# Sequence determinants of a two-helix minibinder on an AIG1-type G domain

The target is an AIG1-type G domain from Ovalentaria, possibly one domain of a longer protein. Domains of this family bind guanine nucleotides.

Target sequence: MIVLRPSRGWIYFLSIHSRSLKGVSETPLKPADCQHIIKKAAKMSSAMHSGGGHNAFNIILLGNSGTGKSASGNTLLNAGTHQSRPAQHFFSYPSSTPVTTKCEEITVKMFERLVRVVDTPDFFYEDQPVDEEEIKACKQYCKSRQHVILLVIQLGRFTDGEAGILEKLENKFGRISDRTIILFTHGENLHCDVKQFIGERIHLKHIVEACGGRYHVFKNTSKNSRQVKELIETFEYMFPGFRTKESFPLFCCG

The binder is a 64-residue minibinder made of two helices joined by a short loop.

Starting design: MSSEEKMEKLEELLQIMNNFFEHFDEIHEELEAQGNEEGLRELEKIFREQSEIFAEELMEILNQ

Modelled complex:
């Protein structure tokens, strides 16, 4: 018989806030009651979310651990209007050790359309086996004709492990380069022109060229949403009618 | 706000909270295994900041 235990997070939350919550409502806040409600809601939520829902434009974040992938996702989310209260965010933890094991999606509204931001695990972390089921889950978001991929690379930290990242991804996902923008993070650490940084690194230059020369720089410490607006303008270039919800197949066979 | 609307908002909030707590548990377990004390302090800070937001939203729903 398996005994269900309260999560550490729930215990911490209740230990911090039990006093302020106790006298406000007749609604019970006991762990068992919360767990029952959560199980019921999770059952309904799982049935509604299959990855790649129609009418949403998918932005899929790919990249190695420690590149600022989740933080970049949060920069995108903060530029939109959240569809739930409180605003949901990805765990953005400043460690090169992978802590995310599953794809996670959060939807905001931008330019009169729903934008689904998808954070992903580091699929090729060190000697760990590739999680084929999670790659399969991530690929569902790429089946929408309305998607873009942001391949996240940290400025100033381009190593041998990142030199082959596009090839590793394409071996599992198929050709993605035509829908990919290179997203550089930690732009505040760059002391030279980004084009010069790219040009001095042959393997990085090849990755950017394979993606049509498309790149953008985020300063994830900045709260200025202009950087997101500039990235979205690149989407309009790639997908005419993005703001009008028109669908333009990028890989239509002629 | 009707009792049905209040319950629907509560269910939505509790699901959001549970997803966050599941991720917190995973990250906490990994950082403990690594002995990463600075990482644990950063995770605790993130948790406290988010948990205050959850508590405020919960209070708002329960008061209406």
């Amino acid at each position: 018989m398996i005994v269900l235990r309260p999560s550490r997070g729930w215990i911490y939350f209740l230990s911090i806030h039990s006093r302020s919550l106790k006298g406000v409502s007749e609604t019970p806040l006991k762990p068992a009651d919360c767990q029952h409600i959560i199980k019921k809601a999770a059952k309904m939520s799982s049935a509604m979310h299959s990855g790649g829902g129609h009418n949403a434009f998918n932005i899929i974040l790919l990249g190695n651990s420690g590149t600022g992938k989740s933080a970049s996702g949060n920069t995108l989310l903060n530029a939109g209007t959240h569809q739930s209260r409180p605003a949901q965010h990805f765990f953005s933890y400043p460690s090169s050790t992978p802590v995310t094991t599953k794809c996670e999606e959060i939807t905001v509204k931008m330019f009169e359309r729903l934008v689904r931001v998808v954070d992903t695990p580091d699929f090729f972390y060190e000697d760990q086996p590739v999680d084929e089921e999670e790659i399969k889950a991530c690929k569902q978001y790429c089946k929408s004709r309305q998607h873009v991929i942001l391949l996240v690379i940290q400025l100033g930290r381009f190593t041998d492990g990142e030199a082959g990242i596009l090839e590793k991804l394409e071996n599992k996902f198929g050709r993605i380069s035509d829908r990919t923008i290179i997203l550089f993070t930690h732009g505040e650490n760059l002391h030279c022109d980004v084009k010069q940084f790219i040009g001095e690194r042959i393997h990085l230059k090849h990755i950017v060229e394979a993606c049509g020369g498309r790149y953008h720089v985020f300063k994830n410490t900045s709260k200025n949403s202009r950087q997101v607006k500039e990235l979205i303008e690149t989407f309009e270039y790639m997908f005419p009618g993005f703001r009008t919800k028109e669908s333009f197949p990028l890989f239509c066979c002629g | 706000m009707s009792s049905e609307e209040k319950m629907e908002k509560l269910e939505e909030l509790l699901q959001i909270m549970n997803n966050f707590f599941e991720h917190f548990d995973e990250i906490h377990e990994e950082l403990e295994a690594q002995g990463n004390e600075e990482g644990l302090r950063e995770l605790e800070k993130i948790f406290r900041e988010q948990s205050e937001i959850f508590a405020e939203e919960l209070m708002e729903i329960l008061n209406q």

The site on the target has three parts. A helix near the N-terminus presents R8, W10, Y12, F13 and H17, and a second helix presents K40, A41, M44 and S45. Beside them lie a strand running from E104 to K109 and a loop region that includes R85, P86, Q88, F91 and Y93. The surface is therefore largely greasy and aromatic, with charged residues around it. In the starting design, helix 1 of the binder lays M17 and F21 against W10 and F13, while helix 2 brings F47, F54 and L58 to F13.

All structures and outcomes here are computed, not measured: the effect of each swap is inferred from how favorably a structure prediction model rates the interface. Each mutant is compared with the current lead, which at first is the starting design.

## 1. H23R

The H23R mutant, with one swap in helix 1, is predicted to improve binding and becomes the current lead. In the starting design, H23 rests against the target's F91 and E104. R23 keeps the contact with F91 and forms a salt bridge with E104. A likely reason is charge: arginine is reliably positive, whereas histidine is mostly neutral at physiological pH, so arginine suits an acidic neighbor better.

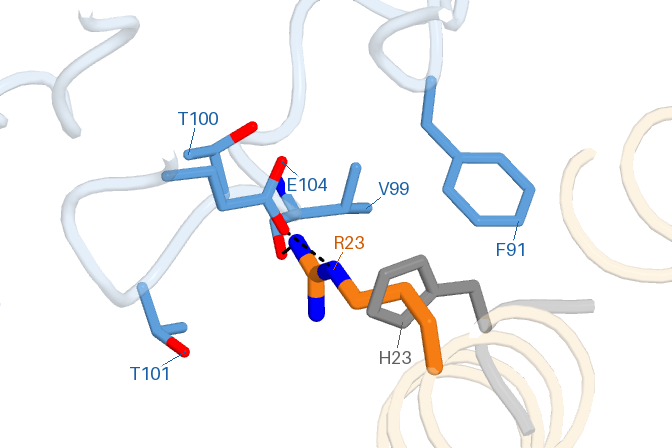
Close-up of H23R with the old side chain in gray, the new one in orange and target residues including F91 and E104 in blue. In every panel, a dashed line is a polar contact in that particular model; some don't hold up in repeat predictions, and the text doesn't count them.

## 2. E22Q/D25Y/L40F

This triple mutant changes two positions in helix 1 and one in helix 2, and it scores far below the current lead, which stays in place. In the lead, D25 hydrogen-bonds to the backbone of the target's R8 and G9 and lies against R8. E22 only grazes S45, and L40 has no lasting contact. The model does not settle on a way for the mutant to dock, so there are no new contacts to read. Tyrosine cannot supply the negative charge that aspartate places beside R8, which may contribute, but the three swaps are not separated.

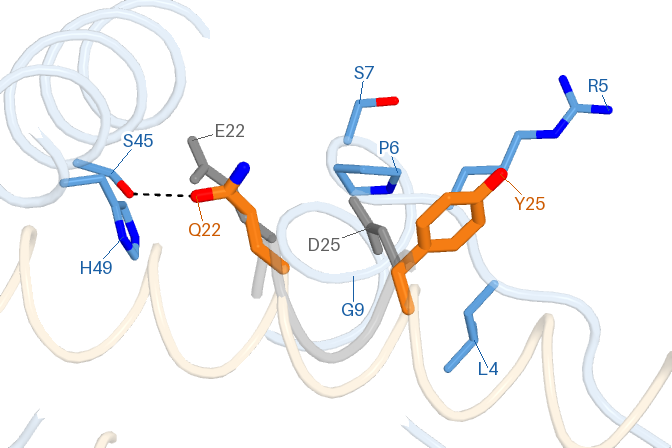
Close-up of E22Q and D25Y with target residues including R5, S7, G9 and S45.

## 3. M7P/E42L/E57D

The mutant with M7P in helix 1 and E42L and E57D in helix 2 is also predicted to bind far worse than the current lead, so nothing is carried forward. M7 has no steady partner on the target, E42 sits against P94, and E57 pairs with R85 while touching P86. No dependable docked arrangement emerges for the mutant. Proline tends to disrupt helices, so M7P may harm the binder's fold rather than a contact, though the shared outcome cannot be assigned to it.

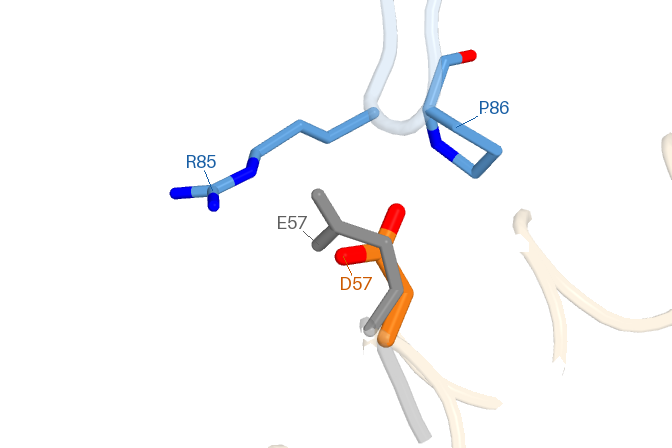
Close-up of E57D with the target's R85 and P86.

## 4. E22R

E22R, a single swap in helix 1, scores level with the current lead and is not adopted. E22 has only a marginal contact with the target's S45, and R22 has no steady contact at all. Elsewhere, the binder's E12, D25 and E30 gain hydrogen bonds to Q83, S7 and T101, yet the prediction does not move. The simplest inference is that position 22 lies at the edge of the interface, where even a reversal of charge matters little.

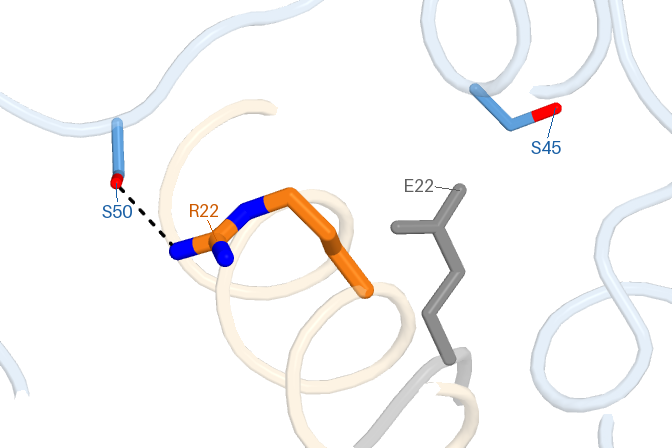
Close-up of E22R with the target's S45 and S50.

## 5. N18F/E32K/R48F

With N18F and E32K in helix 1 and R48F in helix 2, this mutant shows no real predicted change, and the current lead is kept. N18 hydrogen-bonds to the target's W10 and touches A41; F18 gives up that hydrogen bond but spreads over W10, A41, A42 and S45. E32 loses its salt bridge with R8 on becoming lysine, which like R8 is positive. R48 rests on I16, while F48 finds no lasting partner. Gains and losses may cancel here, but the combined result cannot show how much each swap contributes.

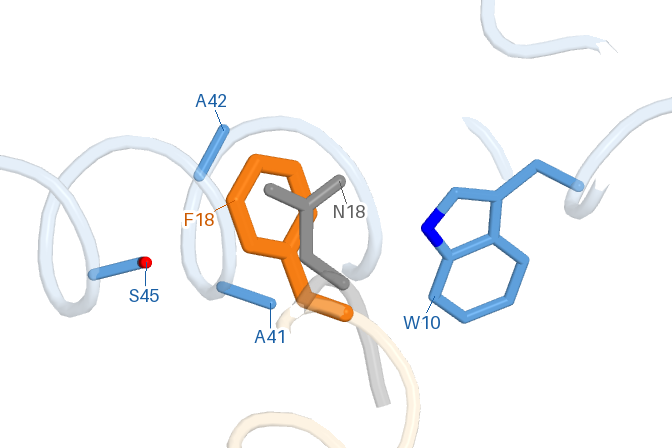
Close-up of N18F with the target's W10, A41, A42 and S45.

## 6. S51H/I53V

This pair of swaps in helix 2 is predicted to impair binding severely, and the current lead is unchanged. S51 sits close to the target's F13 and H17, and both its backbone and its side chain hydrogen-bond to H17. I53 covers part of P86. The mutant yields no docked pose that the model trusts. Histidine is much bulkier than serine and may not fit so close to F13 and H17, but this mutant alone does not separate S51H from I53V.

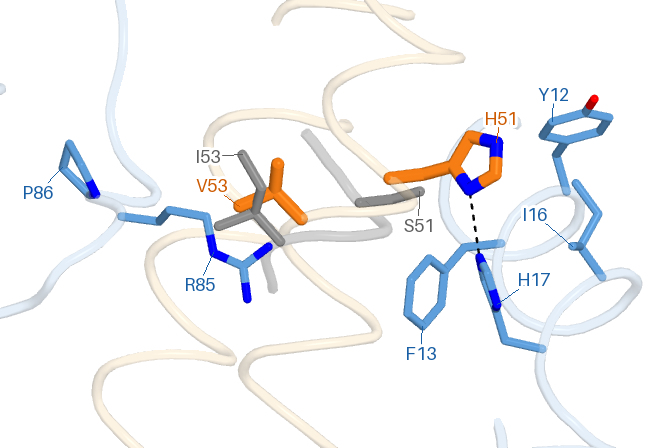
Close-up of S51H and I53V with target residues including F13, H17, R85 and P86.

## 7. L14Y

L14Y, a lone swap in helix 1, falls far below the current lead in the prediction and is dropped. L14 makes only light contact with the target's W10, A41 and M44, so its contacts alone do not explain so large a loss. The model finds no reliable placement for the mutant. Tyrosine is larger than leucine and carries a polar hydroxyl, so a poor fit among these mostly nonpolar neighbors is one possible reason.

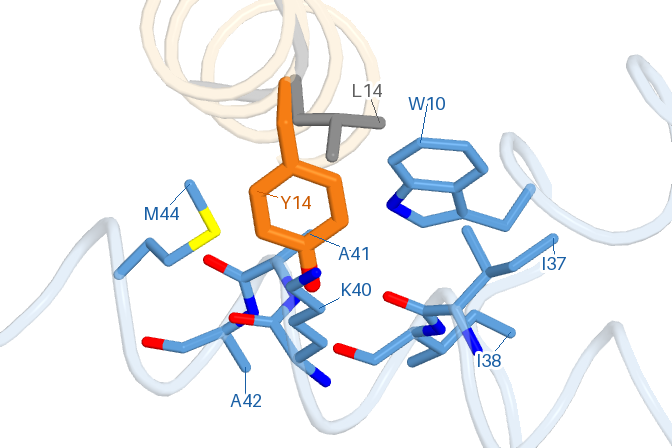
Close-up of L14Y, with the mutant laid onto the earlier design's pose, showing target residues including W10, A41 and M44.

## 8. Q15I/H28F/E52R

The mutant with Q15I and H28F in helix 1 and E52R in helix 2 is predicted to improve binding, and all three swaps enter the current lead. Q15 touches the target's S45, whereas I15 reaches M44. Position 28 stays against R8 with either side chain. E52 leans on H17, and R52 scarcely meets it. Away from the swaps, E12 gains a hydrogen bond to Q83, and E57 gains contact with S84 and a hydrogen bond to the backbone of R85. Isoleucine beside methionine is a sound nonpolar match, but the gain belongs to the set, not to any one member.

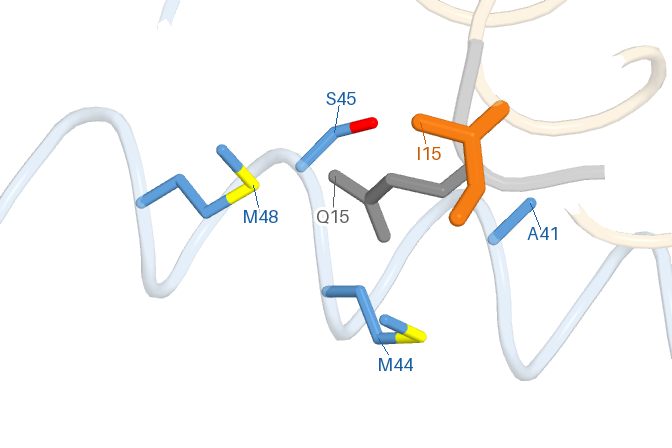
Close-up of Q15I with the target's A41, M44, S45 and M48.

## 9. I53V

I53V, now tried alone in helix 2, leaves the prediction about where it was, so the current lead keeps I53. Both isoleucine and valine lie against the target's R85. The two are similar nonpolar side chains, which probably explains the indifference. The result also bears on S51H/I53V: since I53V does little by itself here, S51H is the likelier source of that mutant's large loss, although the lead has changed in between.

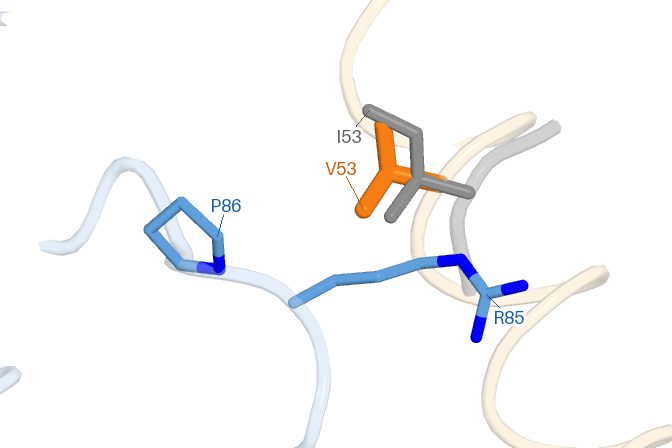
Close-up of I53V with the target's R85 and P86.

## 10. E44D

E44D, a single swap in helix 2, scores above the current lead and replaces it. E44 both hydrogen-bonds to the target's Y12 and lies against it. D44 keeps the hydrogen bond but not the broader contact, while the binder's F24 now touches Y12. Aspartate is one carbon shorter than glutamate and equally charged, so the swap may keep the polar link while leaving F24 room at the ring.

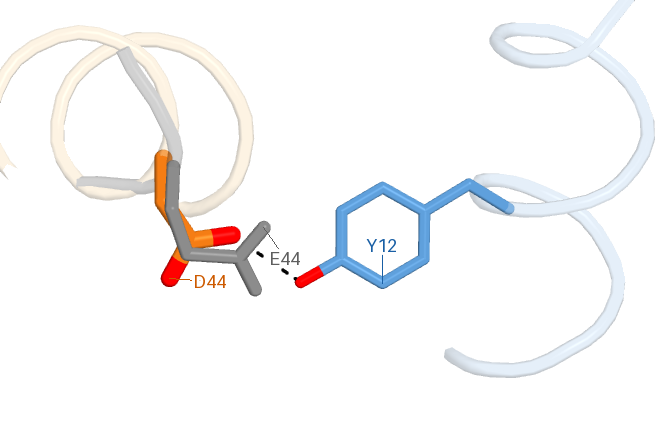
Close-up of E44D with the target's Y12.

## 11. N19Q/F20N

This double mutant in helix 1 is predicted to bind far worse than the current lead, which is retained. N19 hydrogen-bonds to the target's S45; Q19 loses that bond and has only slight contact with I106 and T107. F20 sits against Q88 and F91, and N20 still touches F91 while hydrogen-bonding to the backbone of Q88. Elsewhere, F54 loses F13, although E30 and E57 gain hydrogen bonds to T101 and S84. Replacing an aromatic ring with a small polar group beside F91 plausibly costs nonpolar contact, but N19Q may share the blame.

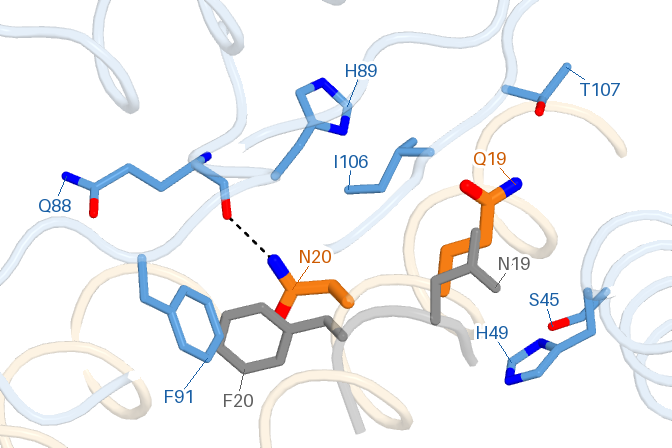
Close-up of N19Q and F20N with target residues including S45, Q88, F91 and T107.

## 12. E29Y/D44L

Joining E29Y in helix 1 to D44L in helix 2 gives a mutant far below the current lead in the prediction, and neither swap is kept. E29 forms a salt bridge with the target's R8, and D44 hydrogen-bonds to Y12; Y29 and L44 make no steady contact. D25 gains a salt bridge with R8 but loses its hydrogen bond to the backbone of G9, and R48 loses its own to Y12. Both swaps remove negative charge near a partner that used it, which fits the loss without dividing it between them.

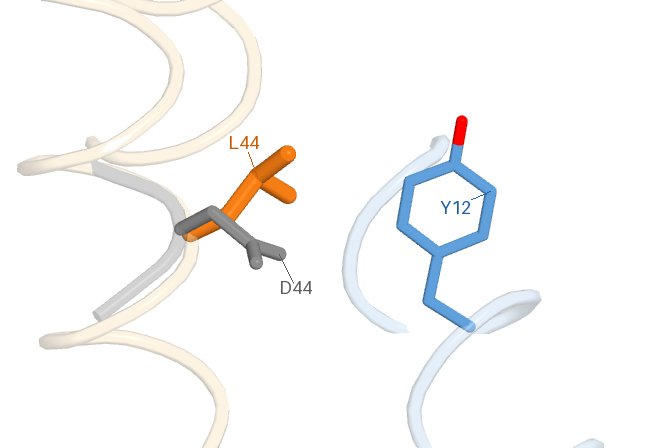
Close-up of D44L with the target's Y12.

## 13. A55N

A55N, a single swap in helix 2, makes no clear difference to predicted binding, and the current lead keeps A55. Both residues lie against the target's F13 and H17. N55 adds a hydrogen bond to S20, but the binder's F54 loses its contact with F13. The new polar link and the lost aromatic contact may offset each other.

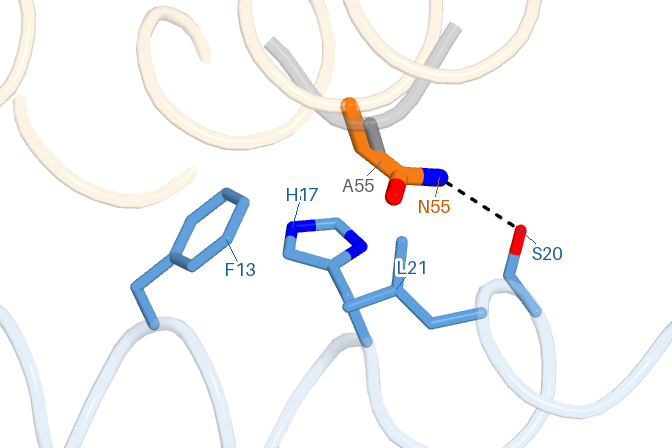
Close-up of A55N with the target's F13, H17, S20 and L21.

## 14. I46Q/R48P

The mutant with I46Q and R48P, both in helix 2, is predicted to impair binding, and the current lead stands. I46 lies against the target's Y93, while Q46 turns to S92, touching it and hydrogen-bonding to its backbone. R48 hydrogen-bonds to Y12 and touches I16; P48 keeps only I16. The whole pose shifts, and E12 loses its contacts with T81 and H82. Proline within a helix is a plausible cause of strain, but the loss of a nonpolar side chain at position 46 could matter too.

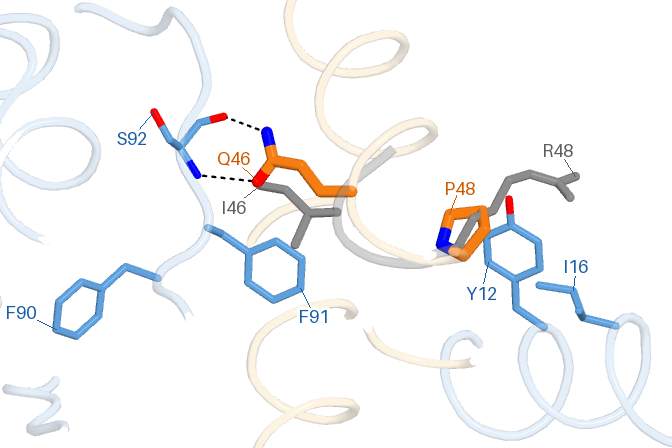
Close-up of I46Q and R48P, with the old binder laid onto the new pose, showing target residues including Y12, I16, F91 and S92.

## 15. E11R/E12K

Swapping two neighboring glutamates in helix 1, E11R/E12K scores far below the current lead and is set aside. E11 forms a salt bridge with the target's K40, and E12 hydrogen-bonds to H82, to its backbone and to Q83. R11 moves to M44, and K12 has no lasting contact. The likely reason is charge: a positive side chain cannot pair with K40, and this stretch loses two negative charges at once.

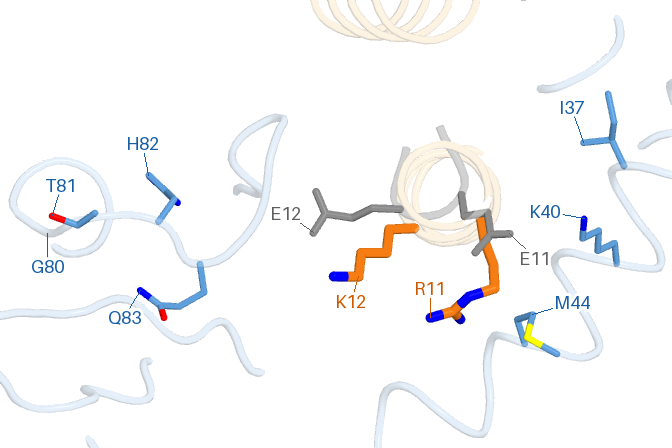
Close-up of E11R and E12K with target residues including K40, M44, H82 and Q83.

## 16. N19S/M59Q

The mutant with N19S in helix 1 and M59Q in helix 2 is predicted to improve binding and becomes the current lead. N19 hydrogen-bonds to the target's S45, whereas S19 does so to E105 and T107. M59 rests on S20 and V24, while Q59 has only faint contact with S20 and L21. The pose shifts, and E12 exchanges T81 and H82 for L114 and a salt bridge with K109. Serine's small polar side chain may suit the strand, but the pair was not split, so neither swap earns the credit alone.

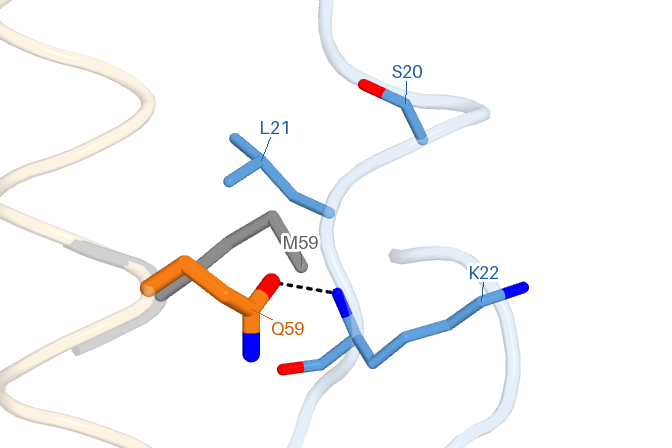
Close-up of M59Q, with the old binder laid onto the new pose, showing the target's S20, L21 and K22.

## The best design overall

The best design is this last lead, which carries H23R, Q15I, H28F, E52R, E44D, N19S and M59Q. Its predicted binding is far better than that of the starting design, and the model is confident in the interface.

Best design: MSSEEKMEKLEELLIIMNSFFERFDEIFEELEAQGNEEGLRELDKIFREQSRIFAEELQEILNQ

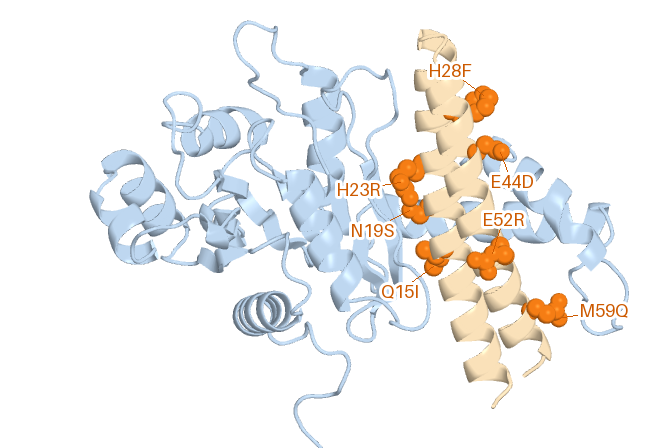
The whole complex, with the target in pale blue, the binder in pale orange and the side chains that differ from the starting design as orange spheres.

## What this target wants from a binder

The predictions favor a nonpolar center framed by well-placed charge. M17, F21, F47 and F54 gather around the target's F13, and nonpolar side chains should stay there, although none of these four was itself varied. Position 15 accepts isoleucine near M44 and M48, position 14 favors leucine over tyrosine, and position 53 takes isoleucine or valine equally well. Phenylalanine at 20 and isoleucine at 46 look worth keeping near F91 and Y93, though each was changed only alongside another residue.

Charge should oppose the target's own. Arginine at 23 suits E104, with the clearest support because it was tested alone. Acidic residues suit positions 11 and 12, near K40 and K109, and position 25, near R8. At position 44, aspartate is favored over glutamate for Y12, and leucine appears in a much weaker pair. Position 19 seems to want a small polar residue such as serine facing the strand.

Small residues fit where helix 2 runs close to F13 and H17: serine at 51, and alanine or asparagine at 55. What to avoid is bulk at 14 and probably at 51, positive charge at 11 and 12 together, and, more tentatively, proline within either helix. Position 22 tolerates arginine and offers little to gain.